The target was an MgtC-like C-terminal domain-containing protein from an unclassified Streptomyces.

Target sequence: MKLRLRRRTRRTTAVVRPVPTHCALQAVCDRRVEKEVRALCFLAFAHTGTRLHSLHTVEPNGSVHVLLRLTLTPDSPAAAALERLVVQLTREPRVRELRWHLHTDRTPPTTP

Starting minibinder sequence: SPLELEFDEVGREMEAAVRESPDPEEIKRAFRRELREMIRELPDASPEERERELEQWSKPFNSAIDFLVERERRRRRRAR

The two are predicted to dock like this:
Amino acid sequence: MKLRLRRRTRRTTAVVRPVPTHCALQAVCDRRVEKEVRALCFLAFAHTGTRLHSLHTVEPNGSVHVLLRLTLTPDSPAAAALERLVVQLTREPRVRELRWHLHTDRTPPTTP
Amino acid sequence: SPLELEFDEVGREMEAAVRESPDPEEIKRAFRRELREMIRELPDASPEERERELEQWSKPFNSAIDFLVERERRRRRRAR
Repeated sequence: MKLRLRRRTRRTTAVVRPVPTHCALQAVCDRRVEKEVRALCFLAFAHTGTRLHSLHTVEPNGSVHVLLRLTLTPDSPAAAALERLVVQLTREPRVRELRWHLHTDRTPPTTP
Repeated sequence: SPLELEFDEVGREMEAAVRESPDPEEIKRAFRRELREMIRELPDASPEERERELEQWSKPFNSAIDFLVERERRRRRRAR
């Protein structure tokens, strides 16, 4: 099987862009759906040209949290994908809480 | 993650690979190999950082592959 992934080495020709928007999304869910929620988060953005910063799961006090951080451009396919993902996760009864925040950065974000 | 990876067309490629042959271990090996190539080419990363990125991104890749394989297997069962 031969696969091709787009590399991060874009040579920075797209350095001058609209101001990026950072998204942090947190879904609190049952362990039984954790892998499904994580897969939905990844697949929602995987072909939109979106840069994913992180996608991982933590279990504070036994509560399962799926955490997604990404950068998107307003009015882009990724922004539409975020809207669809939020609607989908809100309708999932085993997702008990869903929080998401958008932040438009006038300066480069500080990496964790 | 201090490293940014662009996953243009990854979902499309995963869906195509699963449609052709829903063999999750073969697909996981192929995508891990490609991810390793992308990480190898990232500038200014230590070997330890590269390994961390590989493992961090392997998990969502593997979860997505498992999800698509199960969906494809359900589709094939319904079509029988």

All structures and effects on binding described here were computed, and none was measured.

In step 1, serine in place of Leu68, in the binder's third helix, seemed to diminish predicted affinity. The leucine had packed against target Leu43, a hydrophobic contact that a small polar side chain would be unlikely to replace. The variant could not be placed reliably on the target, and the starting design remained the reference, the best design so far.

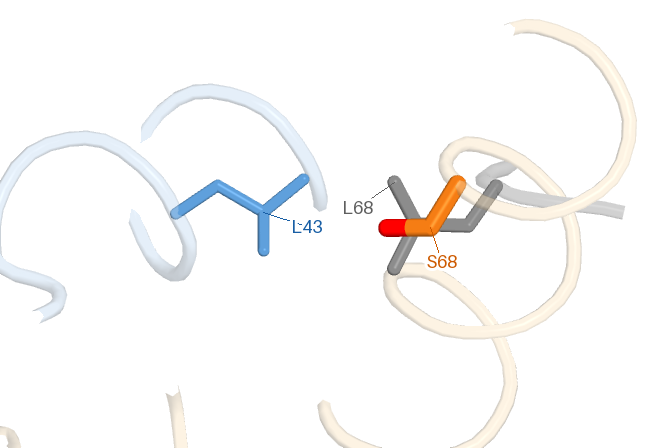
Serine in place of binder Leu68 near target Leu43, with the old side chain gray, the new one orange and target residues blue. Throughout, dashed lines are the polar contacts of just the one model drawn; some don't hold up in repeat predictions, and the text doesn't count them.

In step 2, with glutamate in place of Gln56 in the binder's third helix, predicted binding improved. The glutamine had grazed target His53 and Ser54, whereas the glutamate grazed Leu55 and His56 on the same strand. These faint contacts did not explain the gain, although a negative charge may have suited the arginine-rich target. The variant became the reference.

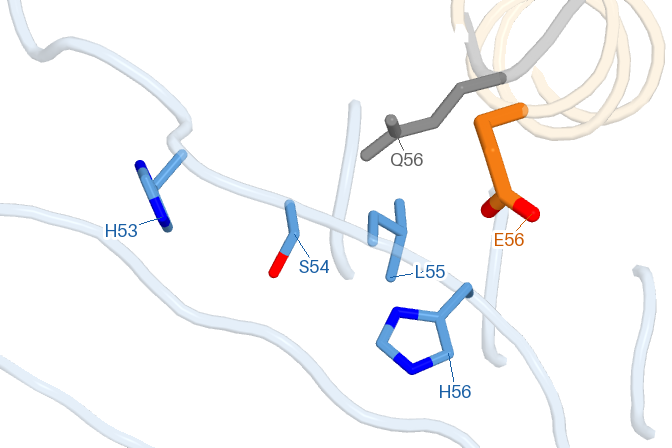
Glutamate in place of binder Gln56, with target His53, Ser54, Leu55 and His56.

In step 3, glycine in place of Lys59, also in the third helix, largely spared predicted affinity. Both residues only brushed target Arg38, suggesting that the lysine side chain had contributed little. The reference was unchanged.

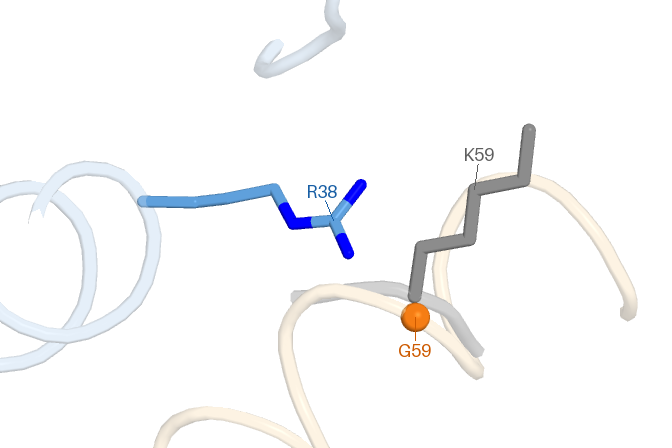
Glycine in place of binder Lys59, with target Arg38.

In step 4, threonine in place of Glu4, histidine in place of Glu41 and methionine in place of Ser63 were compared together with the reference, which held a large predicted advantage and was retained. Glu4, in the binder's N-terminal loop, and Glu41, in its second helix, had formed salt bridges with target Arg51 and Arg7, respectively. Ser63, in the third helix, had hydrogen-bonded to target Arg38. The variant gave up all three arginine partners and had no dependable pose, so the loss could not be traced to one substitution.

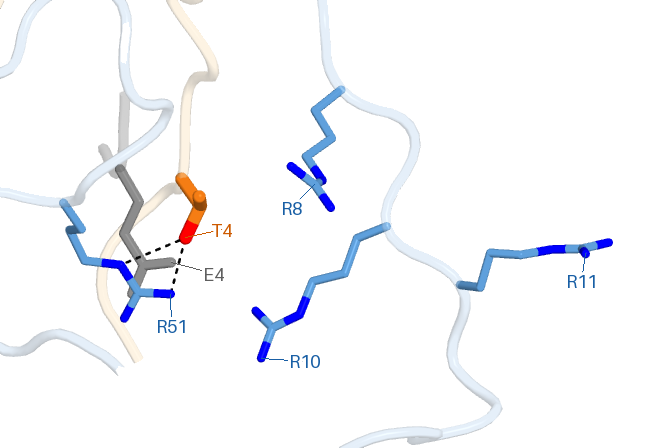
Threonine in place of binder Glu4, with target Arg8, Arg10, Arg11 and Arg51.

In step 5, aspartate in place of Glu26 and isoleucine in place of Ala64 seemed to lower predicted affinity. Glu26, in the binder's second helix, had rested against target Met1, and Ala64, in the third, against Phe42 and Leu43. The branched isoleucine may have crowded that patch, but the pose was uncertain and the two effects were inseparable. Neither substitution was kept.

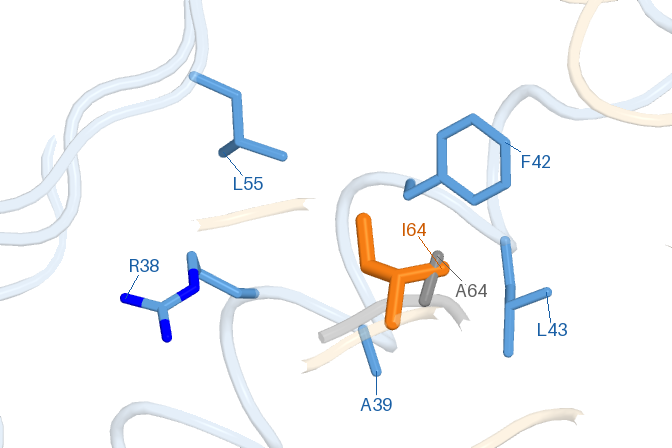
Isoleucine in place of binder Ala64, with target Arg38, Ala39, Phe42, Leu43 and Leu55.

In step 6, with glutamate in place of Phe7, alanine in place of Ser21 and histidine in place of Glu41, predicted binding worsened sharply. Phe7, in the binder's first helix, had lightly touched target Ala46, Thr50 and Leu52, while the loop residue Ser21 had no stable contact. The variant lacked both the aromatic ring and the glutamate that paired with target Arg7, and either could have mattered. It yielded no reliable pose and was discarded.

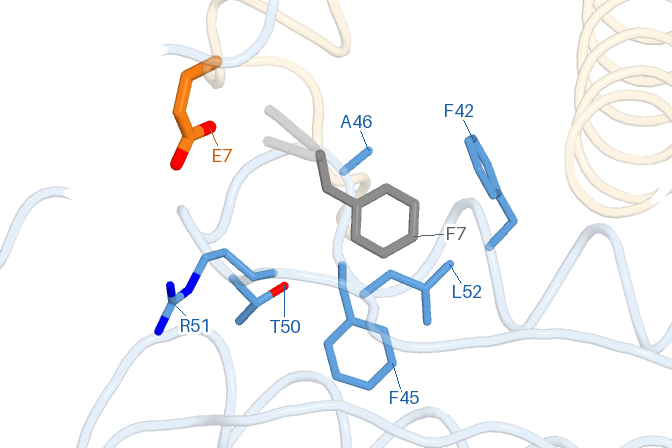
Glutamate in place of binder Phe7, overlaid on the earlier design's pose, with target Phe42, Phe45, Ala46, Thr50, Arg51 and Leu52.

In step 7, phenylalanine in place of Leu5, tryptophan in place of Phe7 and aspartate in place of Pro60 compromised predicted affinity. The binder's Leu5, in the N-terminal loop, had skimmed target Arg51 and Leu52, and Pro60, in the third helix, had packed against Arg38, Phe42 and Leu55. Bulkier rings at positions 5 and 7, or a charge against the hydrophobic residues at position 60, could have been responsible. No pose emerged with confidence, and the reference stood.

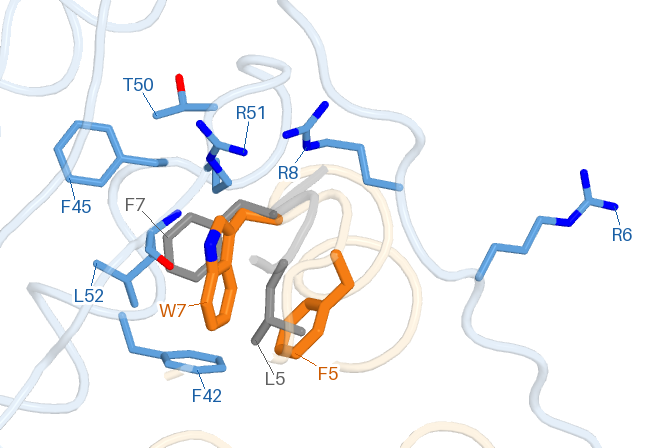
Tryptophan in place of binder Phe7 and phenylalanine in place of binder Leu5, with target Arg6, Arg8, Phe42, Phe45, Arg51 and Leu52.

In step 8, glutamate in place of Phe7 was compared alone with the reference, and the predicted advantage lay heavily with the reference. This substitution was therefore sufficient for a loss like that in step 6. The ring's light contacts did not account for so large an effect, but a carboxylate was probably ill suited to the nonpolar surroundings of target Ala46 and Leu52. The pose was unresolved, and Phe7 was retained.

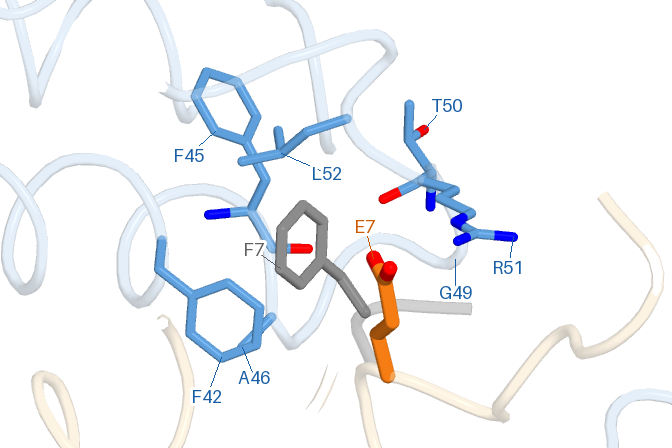
Glutamate in place of binder Phe7, with target Phe42, Phe45, Ala46, Gly49, Thr50, Arg51 and Leu52.

In step 9, asparagine in place of the binder's Glu41 seemed to weaken predicted affinity. The shorter, neutral amide could not reproduce the salt bridge with target Arg7, which suggested that this pairing helped in the reference of the time. The variant had no trustworthy pose and was dropped.

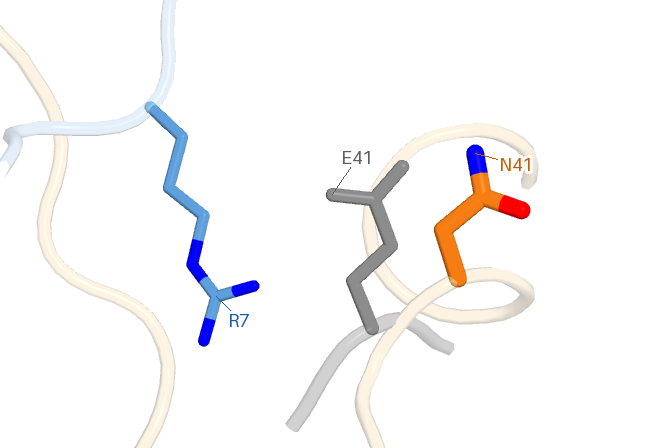
Asparagine in place of binder Glu41, with target Arg7.

In step 10, with aspartate in place of the binder's Ser63, predicted binding improved greatly. The hydrogen bond to target Arg38 became a salt bridge, packing against Ala39 persisted, and a contact with Lys35 appeared. A short acidic side chain apparently matched this basic stretch of target helix. Elsewhere, binder Glu4 gained a hydrogen bond to target His53, while Val10, Glu26 and Ala30 lost packing contacts. The variant became the reference.

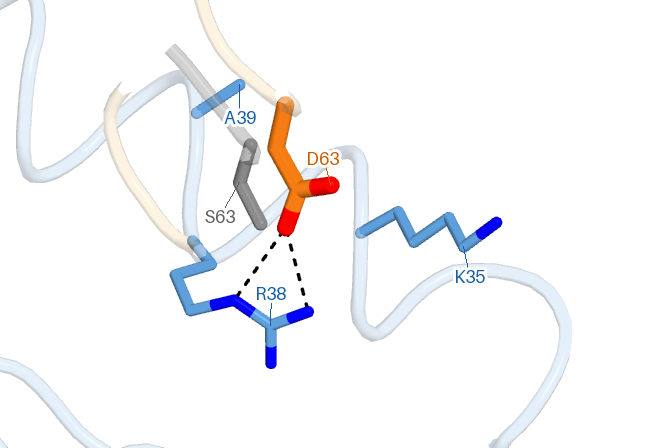
Aspartate in place of binder Ser63, with target Lys35, Arg38 and Ala39.

In step 11, glutamate in place of the new Asp63 severely compromised predicted affinity. The salt bridge with target Arg38 and the contact with Lys35 survived, but packing against Ala39 was lost. Binder Glu56 and Pro60 also lost their contacts with target Ser54 and Arg38, respectively. Charge alone was thus insufficient, and the extra methylene probably disturbed the fit of the third helix. Asp63 was kept.

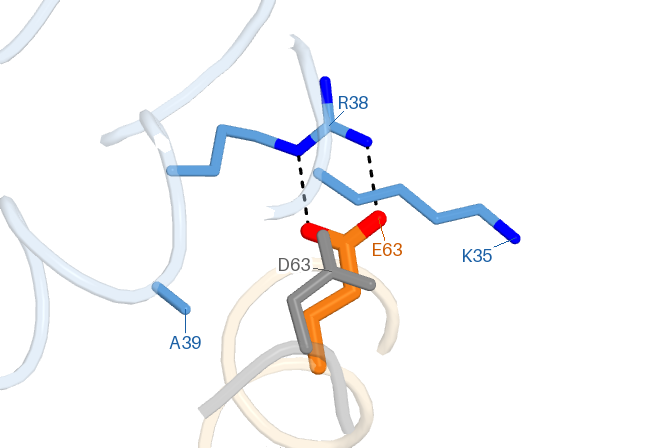
Glutamate in place of binder Asp63, with target Lys35, Arg38 and Ala39.

In step 12, tyrosine in place of Leu42, in the loop after the binder's second helix, was set against the reference, which had the predicted advantage. The leucine had made no lasting target contact, and the tyrosine merely grazed Arg7. Other contacts were both gained and lost, leaving no clear explanation. The substitution was not adopted.

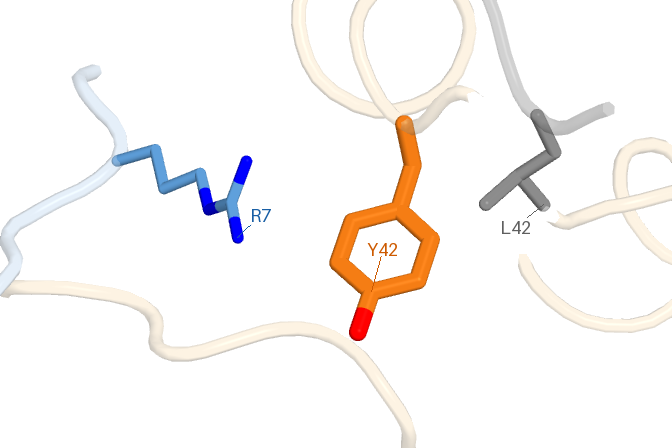
Tyrosine in place of binder Leu42, with target Arg7.

In step 13, leucine in place of Glu53 and tyrosine in place of Phe67, both in the binder's third helix, seemed to enhance predicted affinity. Neither residue at position 53 contacted the target steadily. Tyr67 preserved the ring's packing against target Ala39, Leu40 and Leu43 and also reached Glu36, a polar neighbor compatible with its hydroxyl. Binder Glu4 meanwhile switched its hydrogen bond from target His53 to Thr71. Neither substitution could be credited alone, and both entered the reference.

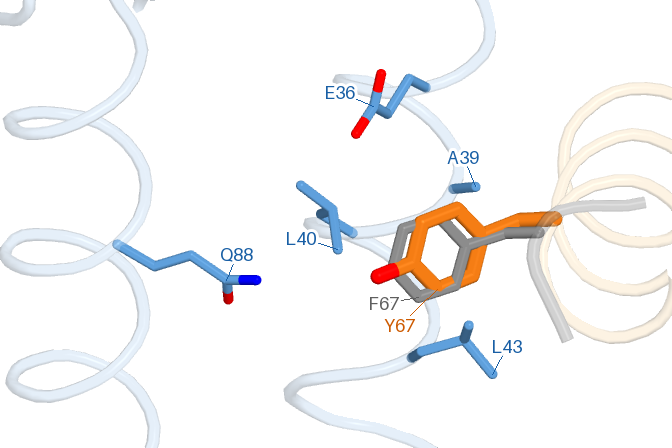
Tyrosine in place of binder Phe67, with target Glu36, Ala39, Leu40, Leu43 and Gln88.

In step 14, with tyrosine in place of Gly11, valine in place of Met38 and histidine in place of Glu41, predicted binding improved. Gly11, in the binder's first helix, had formed a backbone hydrogen bond with target Ala46. Tyr11 instead packed against Phe42, Leu43, Phe45 and Ala46 and hydrogen-bonded to the backbone of Phe42, plausibly covering more of this hydrophobic surface. In the second helix, Val38 kept the methionine's contact with target Leu5 and added Arg7. Glu41 had already lost its salt bridge in the reference, which may explain why histidine, only brushing Arg7, was tolerated here.

The pose also shifted. Binder Glu4 left target Arg51 for a backbone hydrogen bond with Arg8, and binder Glu9 gained a salt bridge and a hydrogen bond with Arg6. The three substitutions were carried forward together, their separate contributions unknown.

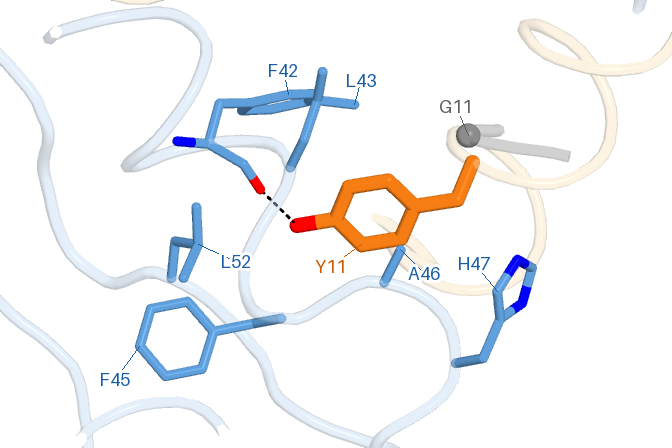
Tyrosine in place of binder Gly11, with target Phe42, Leu43, Phe45, Ala46, His47 and Leu52.

In step 15, arginine in place of the binder's Lys59 left predicted affinity about the same. Both long, basic side chains lay against target Arg38. Together with the glycine result, this suggested a permissive position. The reference was unchanged.

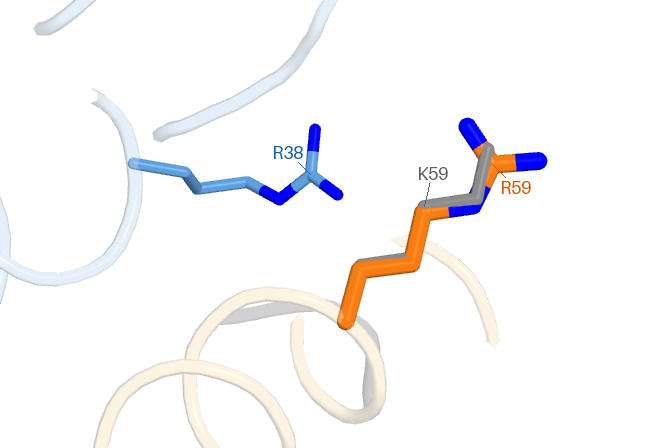
Arginine in place of binder Lys59, with target Arg38.

In step 16, glutamate in place of Phe61, in the binder's third helix, was compared with the reference, and the prediction favored the reference. The glutamate still touched target Phe42 and gained a salt bridge with Arg7, but binder Glu4 and Glu6 lost backbone hydrogen bonds to target Arg8 and Arg6. The new charge pair apparently could not offset those losses and the removal of aromatic packing. Phe61 was retained.

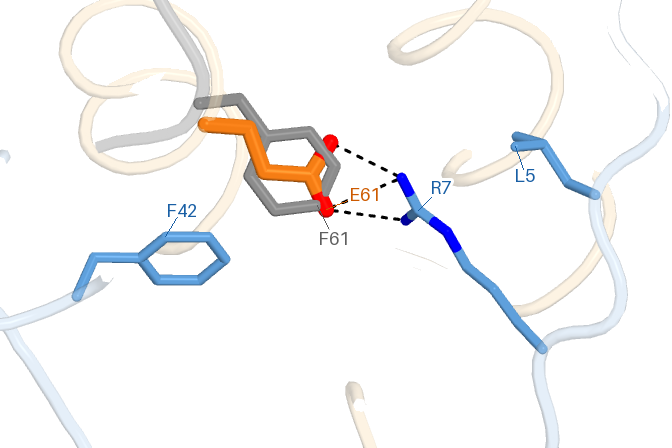
Glutamate in place of binder Phe61, with target Leu5, Arg7 and Phe42.

In step 17, glutamate in place of Asp66, in the binder's third helix, seemed to leave predicted affinity intact. The aspartate's salt bridge with target Lys35 disappeared and no stable contact replaced it, implying that this pairing added little. The substitution was not carried forward.

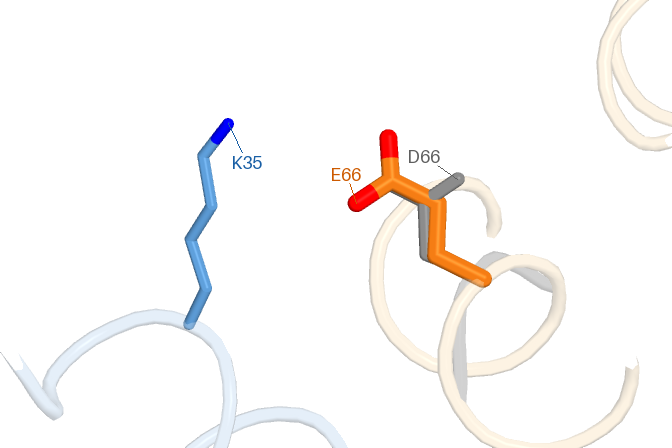
Glutamate in place of binder Asp66, with target Lys35.

The best design was the one from step 14, which had a confidently modelled interface and was predicted to bind far better than the starting design. It carried Tyr11, Val38, His41, Leu53, Glu56, Asp63 and Tyr67.

Final sequence: SPLELEFDEVYREMEAAVRESPDPEEIKRAFRRELREVIRHLPDASPEERERLLEEWSKPFNDAIDYLVERERRRRRRAR

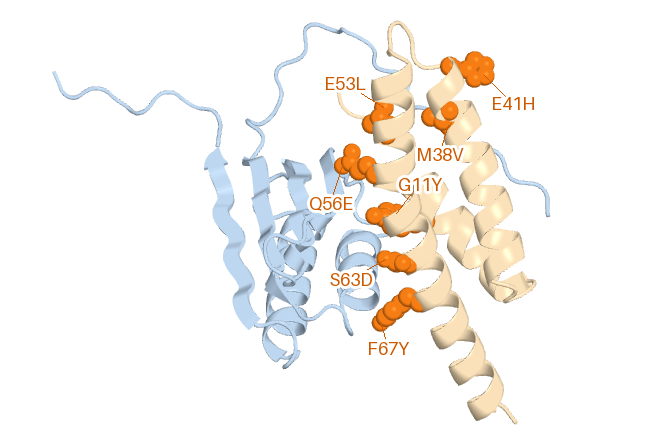
The final complex, with the target pale blue, the binder pale orange and the side chains that differ from the start shown as orange spheres.

Overall, the predictions favored hydrophobic coverage of the target surface around Phe42, Leu43 and Leu52, flanked by acidic groups. Binder Phe7, Tyr11, Trp57, Phe61 and Tyr67 supplied aromatic packing, supported by Pro60, Ala64 and Leu68, although Trp57 was never varied and Tyr11 and Tyr67 were tested only in combinations. The clearest preference was for a short acid, aspartate, at position 63 facing target Arg38, and glutamate was favored over glutamine at 56. The target's N-terminal loop was held by binder Phe31, Glu34 and Val38, by the backbone at positions 4 and 6, and by the Glu9 salt bridge. Positions 59 and 66 tolerated the changes tried. The predictions disfavored glutamate at 7, 61 or 63, serine at 68 and tyrosine at 42, and a salt bridge did not by itself make up for lost packing.